The starting design is a 64-residue minibinder that lays two helices against a response regulator receiver protein from Desulfovibrionaceae.

Target sequence: MTSARVMIVEDEAITAMATGAMLKRLGHVVAASVSTGEAALEAFFRHAPDLVLMDIRLDGDMDGIETACRMRRESNVPVVFVTAYVDERTRRLAAEAGPLAFVAKPLDEYDLDALLGQLPEIQAR

Starting design: MKKKILSPKDFEQLKKYVEYYGRQPPFIQDLVEEIAKNARFPDEKGNIKEFDSAEELFDYIDSN

The predicted pose of the binder on its target:
């Protein structure tokens, strides 16, 4: 089983820590954990993660949809949106970023494991 | 390493996580242990609460 390097973009500290705990239990690595879109773009460049878990709602001027779009202009990195509520309008806007999936909060360890299992190309390291 | 001070809002979120998932899931145990080791919370009076163990933090959650 291949260990993935996952970036967490989440503005609630407890949620970010819980997500990190789940990842570690599944044998993966938290490459970075950041709370704003701006910090996410910087960390993305530095860490080159295998997967980005992106909250749609973030502190600051840039939401998760915009952040994901900017990342995806530069990379084919898989992005999974994690959100407490997804109305149809928000889902349509988010789809423009081409996410791997949408996942409802609170995040489930089994769903997270399944998403990570969709990343077979990582192992060539 | 100095323990990080989390907000009262963070404490309320932690309580909601424990309430939703219960204590049994191993990631909840790991989360609470990590927080107890690395973090502190202000109480209503602004006093800083520290914890020596996950069990102590669970007890504090149950009491508040």
């Amino acid at each position: 089983m291949t260990s993935a390097r996952v970036m967490i973009v989440e503005d609630e500290a407890i949620t970010a820590m819980a997500t990190g705990a789940m990842l570690k239990r599944l044998g993966h690595v938290v490459a970075a954990s950041v709370s704003t879109g701006e910090a996410a773009l910087e960390a993305f460049f530095r860490h080159a993660p295998d997967l980005v878990l992106m909250d749609i709602r973030l502190d600051g001027d840039m939401d998760g949809i915009e952040t994901a779009c900017r990342m995806r202009r530069e990379s084919n990195v898989p992005v999974v949106f994690v959100t407490a509520y997804v109305d149809e309008r928000t889902r349509r806007l988010a789809a423009e970023a081409g996410p791997l999936a949408f996942v409802a909060k609170p995040l489930d360890e089994y769903d997270l494991d399944a998403l990570l299992g969709q990343l077979p190309e990582i192992q060539a390291r | 390493m100095k323990k990080k001070i989390l907000s009262p809002k963070d404490f309320e979120q932690l309580k909601k996580y424990v309430e939703y998932y219960g204590r049994q899931p191993p990631f909840i145990q790991d989360l609470v242990e990590e927080i107890a080791k690395n973090a502190r919370f202000p109480d209503e009076k602004g006093n800083i609460k520290e914890f020596d163990s996950a069990e102590e933090l669970f007890d504090y959650i149950d009491s508040n």

On the binder's first helix, Asp10, Gln13, Leu14 and Tyr17 gather around target Ile14, while Tyr20 and Tyr21 reach a target loop at Pro106. The second helix covers target Met17, Ala18 and Met22, and its Asp30 forms a salt bridge with target Arg25. All structures and outcomes here come from computation, not experiment. Each mutant is made from, and compared with, the best design so far, called the baseline.

The first mutant, Q13N, shortens binder Gln13, which rests against target Ile14. This is predicted to be a neutral change, and the baseline stays. Asn13 keeps that contact and adds packing and a hydrogen bond with target Glu12, while binder Tyr21 picks up target Met22. The new hydrogen bond may only repay the cost of displacing water.

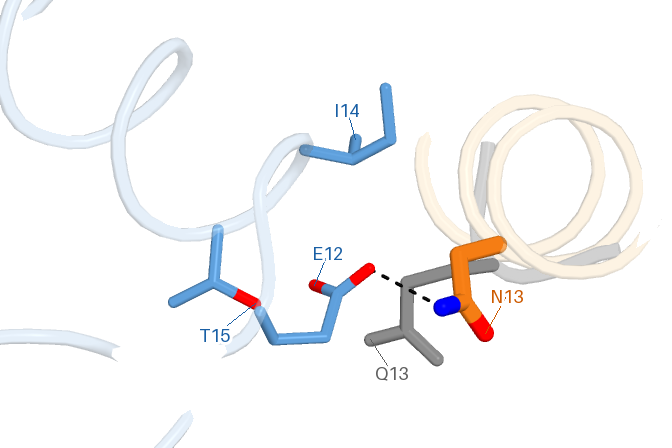
Q13N, with the old side chain in gray, the new one in orange, and target Glu12, Ile14 and Thr15 in blue. These views use one predicted model apiece and draw its polar contacts as dashes; the text follows the consensus of the predictions, so the two can differ.

L6H+Y20F+F27L changes binder Leu6, which grazes target Ala13 and Ile14; Tyr20, which lies on target Pro106; and Phe27, which covers target Met22 and Arg25. The binder carrying these edits is predicted to underperform the baseline and is set aside. His6 grazes only Ala13, Phe20 loses steady contact, and Leu27 keeps both partners and adds target Ala21. Losing the Pro106 contact could be the cost, but the edits cannot be separated.

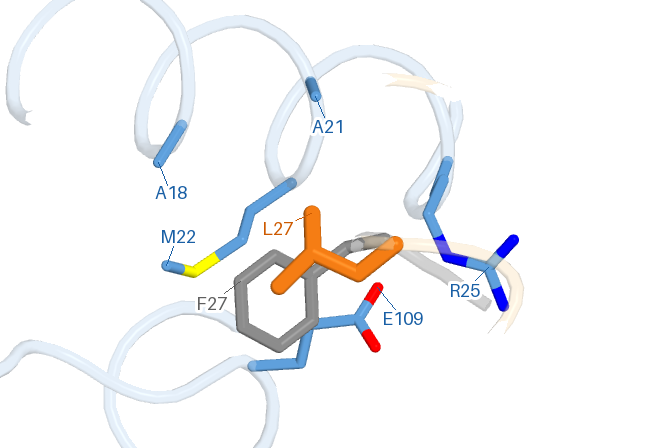
F27L beside target Ala21, Met22 and Arg25.

P26N replaces binder Pro26, which opens the second helix and leans on target Arg25. Modelled binding drops sharply, and the edit is discarded. The binder can no longer be placed reliably on the target. A small polar amide may be a poor substitute for a ring lying against the arginine.

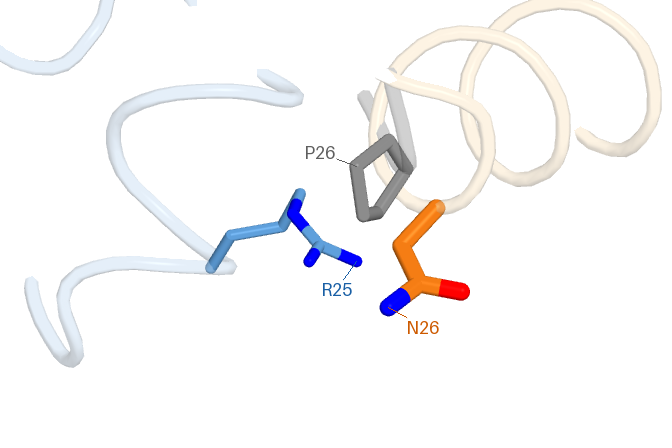
P26N beside target Arg25.

Y21F removes the hydroxyl from binder Tyr21, a residue that touches target Pro106 and hydrogen-bonds to the backbone of target Leu107. The computed outcome is positive for binding, and this mutant becomes the baseline. Phe21 gives up the hydrogen bond and sits against target Pro106 and Asp108. A plain ring probably settles on this loop without the cost of burying a polar group.

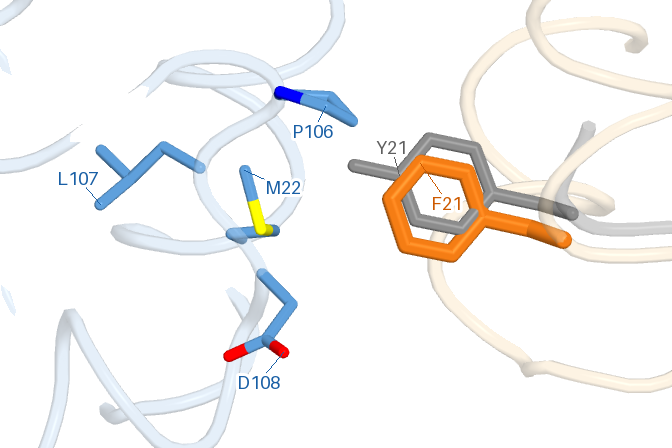
Y21F beside target Pro106, Leu107 and Asp108.

Q13N+I35V+N64Q alters binder Gln13, now touching target Ile14 and hydrogen-bonded to target Thr15; Ile35, which meets target Met17; and Asn64, which has no lasting target contact. We would expect this mutant to bind more strongly than the baseline, and all three edits are carried forward. Asn13 stays on Ile14 and Val35 on Met17, while Gln64 remains free of the target. Binder Leu31 gains contact with Ile14 as binder Asp10 loses it. Q13N was neutral alone on the earlier baseline, but no single edit can be credited here.

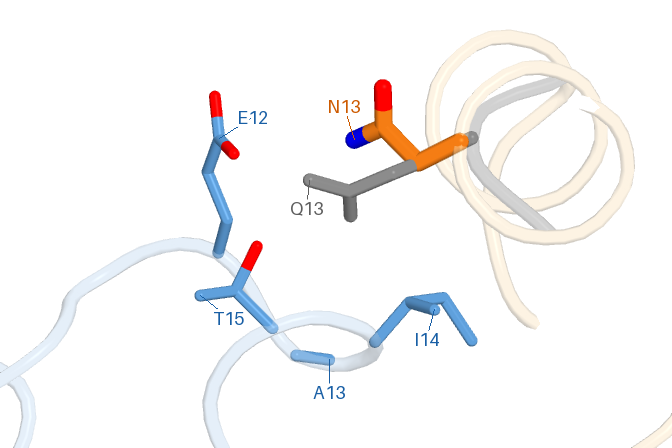
Q13N beside target Glu12, Ala13, Ile14 and Thr15.

A39I enlarges binder Ala39, a loop residue with no regular partner on the target. Following this edit, the binder is predicted to bind more strongly, so Ile39 joins the baseline. It only brushes target Met17, but binder Leu6 now settles on target Ala13 and binder Phe27 reaches target Glu109, while binder Leu31 leaves target Ile14. The larger hydrophobic side chain may fill space at the interface edge and adjust how the binder sits.

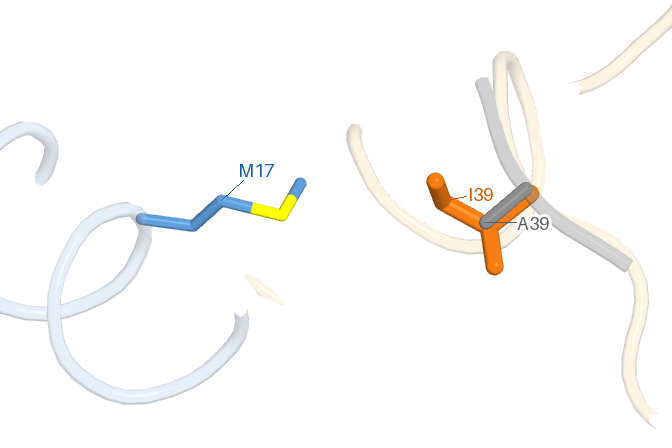
A39I beside target Met17.

P42E puts a charge in place of binder Pro42, in the first strand and off the interface. The prediction is a neutral change, and it is not kept. Glu42 also makes no steady contact, which probably explains the tolerance. Elsewhere, binder Ile39 closes onto target Met17 and binder Phe27 loses target Glu109.

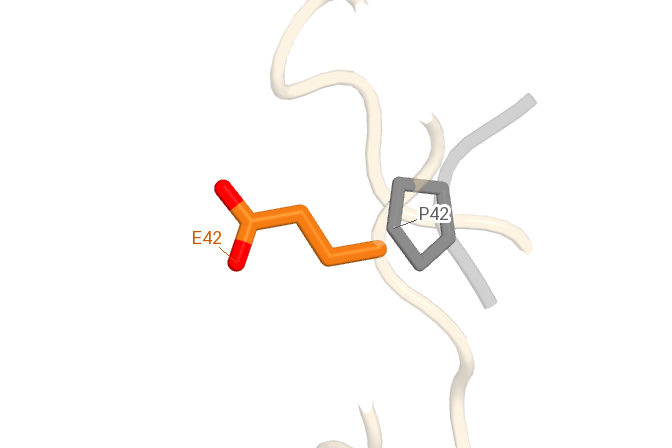
P42E, with no target residue close enough to be drawn.

K37E reverses the charge of binder Lys37, a second-helix residue that does not engage the target. This mutant matches the baseline in modelled binding, so Lys37 stays. Glu37 finds no partner either, suggesting that charge at this position matters little to the target.

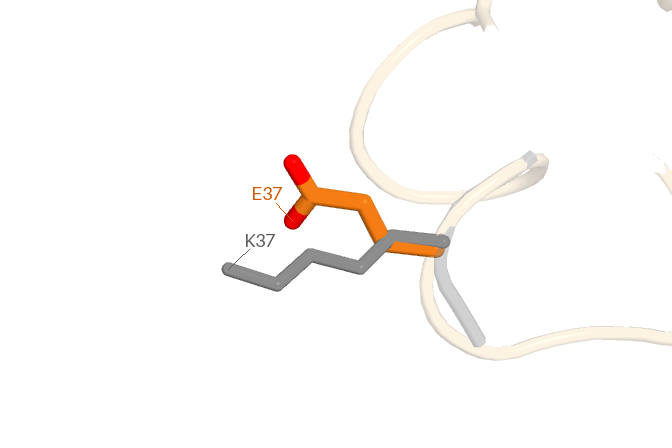
K37E, with no target residue near enough to appear.

F41G strips the side chain from binder Phe41, a first-strand residue that just skims target Ile14. Predicted binding falls steeply, and the edit is dropped. Gly41 has no stable target contact, and binder Leu6 comes off target Ala13. These small losses hardly account for the result; the ring may support the binder's own fold, which a flexible glycine would loosen.

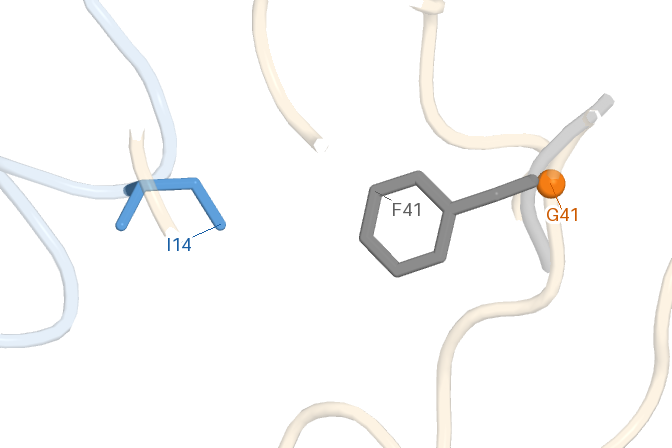
F41G beside target Ile14.

P26Y places an aromatic ring where binder Pro26 meets target Arg25. Computed against the baseline, the outcome is flat, and Pro26 is retained. Tyr26 lies against the same arginine. Taken with P26N, this suggests that the position needs a packing surface, which either ring can supply, more than it needs proline's rigid backbone.

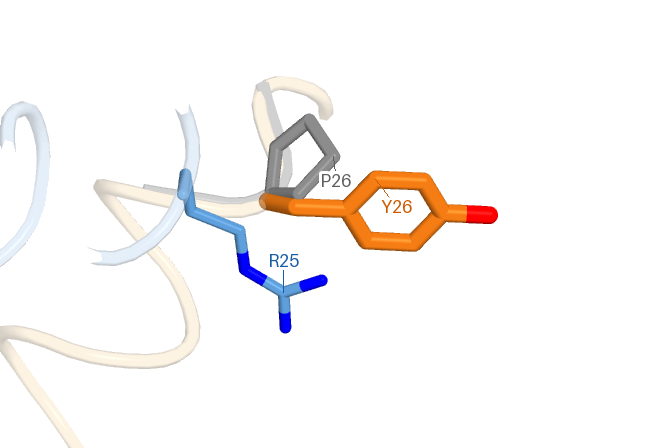
P26Y beside target Arg25.

Y17F takes the hydroxyl off binder Tyr17, which spans target Ile14, Thr15, Ala18 and Pro106. We would expect far weaker binding than the baseline's, and Tyr17 stays. No dependable binding arrangement emerges for the mutant. The hydroxyl seems important, although it shows no hydrogen bond to the target, so the contacts leave the reason open.

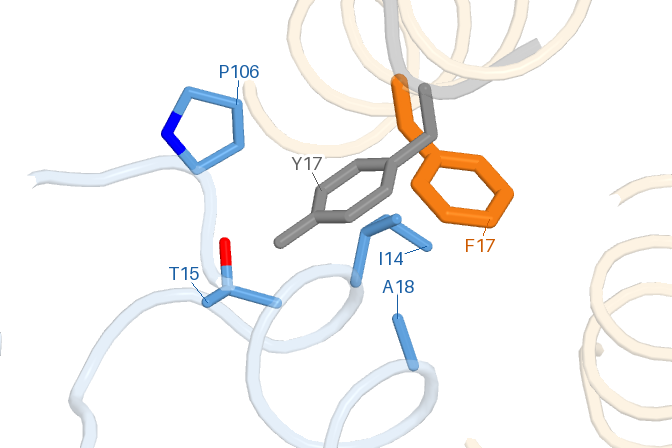
Y17F beside target Ile14, Thr15, Ala18 and Pro106.

F27Y adds a hydroxyl to binder Phe27, which now contacts target Ala21, Met22 and Glu109. With this edit the binder is predicted to bind more weakly, and the baseline is unchanged. Tyr27 keeps the same partners. The likely penalty is a polar group pressed into a largely hydrophobic patch without a compensating hydrogen bond.

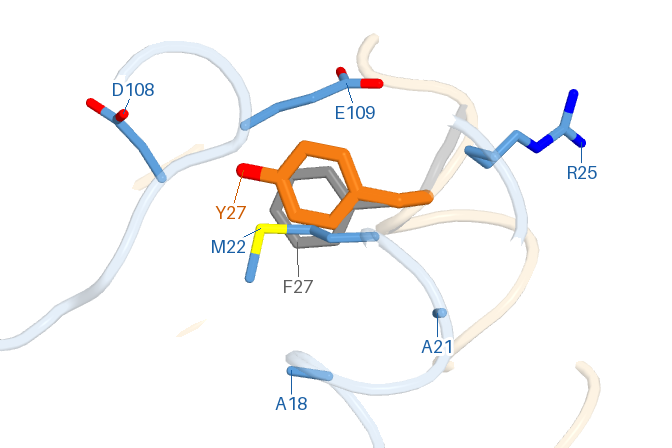
F27Y beside target Ala21, Met22 and Glu109.

L6I+Y20L+F27Y combines that edit with changes to binder Leu6, on target Ala13, and binder Tyr20, on target Pro106. This is predicted to be a much worse binder and is not pursued. Ile6 shifts to target Ile14, while Leu20 and Tyr27 keep their predecessors' partners. The loss exceeds that of F27Y alone, so the branched Ile6, the nonaromatic Leu20 or both probably add to the damage.

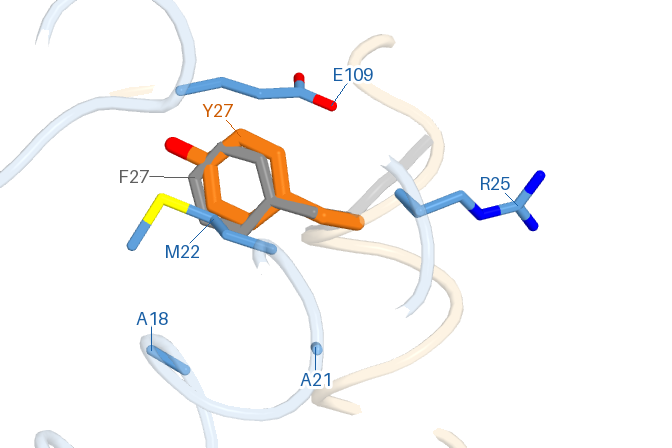
F27Y in the combined mutant, beside target Ala21, Met22, Arg25 and Glu109.

F41Y keeps the ring of binder Phe41, with its faint touch on target Ile14, and adds a hydroxyl. The resulting binder falls far short of the baseline in predicted binding and is discarded. As with glycine, position 41 loses the target and binder Leu6 leaves target Ala13. Since both removing and extending the ring are costly, phenylalanine may occupy a snug, nonpolar space within the binder.

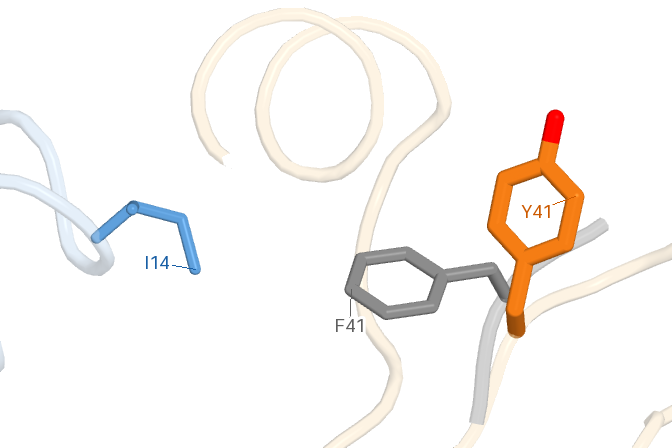
F41Y beside target Ile14.

Y17H+L31V+E34H changes binder Tyr17, on target Ile14, Thr15, Ala18 and Pro106; Leu31, on target Met17 and Ala18; and Glu34, also on Met17. Modelled binding drops, and none of the edits is kept. His17 reaches only Ile14 and Thr15, while Val31 and His34 preserve the earlier contacts. Binder Ile39 gains Met17, but binder Leu6, Phe27 and Val35 lose target Ala13, Glu109 and Met17, respectively. Shorter side chains at 17 and 31 may loosen the fit, though neither is isolated.

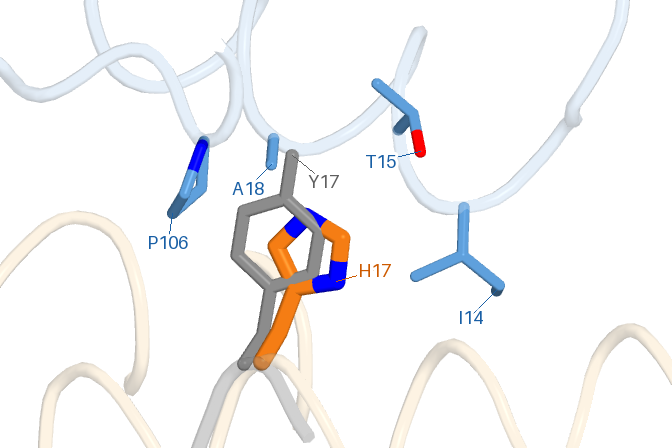
Y17H beside target Ile14, Thr15, Ala18 and Pro106.

K4R+P25V+I48L edits binder Lys4 and Pro25 in loops and Ile48 in the second strand, none of which holds a target contact. The computed outcome is positive for binding, and the mutant becomes the baseline. Arg4 just reaches target Ala13, Val25 and Leu48 stay off the target, and binder Phe27 loses target Ala21 and Glu109. The contacts do not explain the gain, which might arise within the binder's fold.

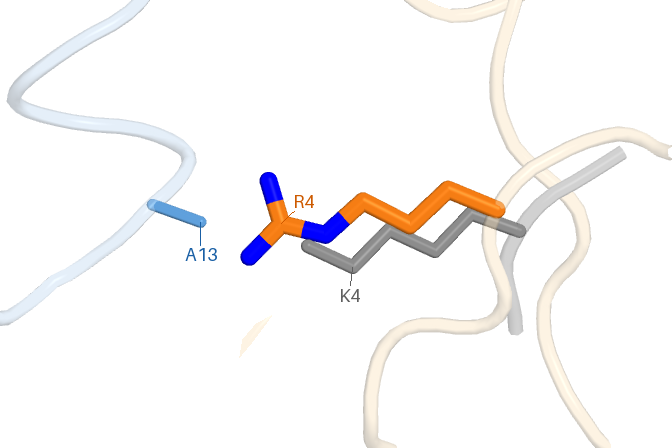
K4R beside target Ala13.

The best design overall carries K4R+Q13N+Y21F+P25V+I35V+A39I+I48L+N64Q. It is predicted to bind far better than the starting design, and its interface is modelled with confidence.

Final design: MKKRILSPKDFENLKKYVEYFGRQVPFIQDLVEEVAKNIRFPDEKGNLKEFDSAEELFDYIDSQ

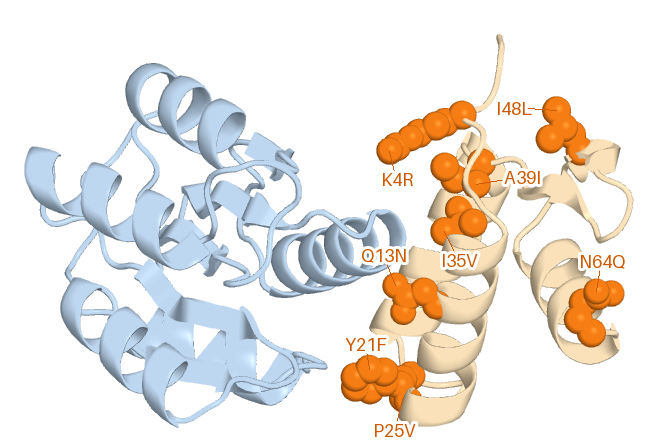
The final complex, with the target in pale blue, the binder in pale orange, and side chains that differ from the start as orange spheres.

The predictions favor a mostly hydrophobic face over the target's helical stretch from Ile14 to Met22. Binder Leu14 and Tyr17 cover target Ile14, binder Phe27 takes target Met22, and binder Leu31, Glu34, Val35 and Ile39 surround target Met17, with isoleucine preferred to alanine at 39. Against the target's Pro106 loop, they favor aromatic rings at binder 20 and 21. Polar contacts complete the final interface: binder Asn13 hydrogen-bonds to target Glu12 and Thr15, and binder Asp30 pairs with target Arg25, which accepts either proline or tyrosine at binder 26.

Tyrosine and phenylalanine are not interchangeable in these models, which want tyrosine at binder 17 and phenylalanine at 21, 27 and 41. They also argue against asparagine at 26 and against removing the ring at 41, however slight its target contact looks. Binder positions 37 and 42, off the interface, each accept glutamate with little predicted effect.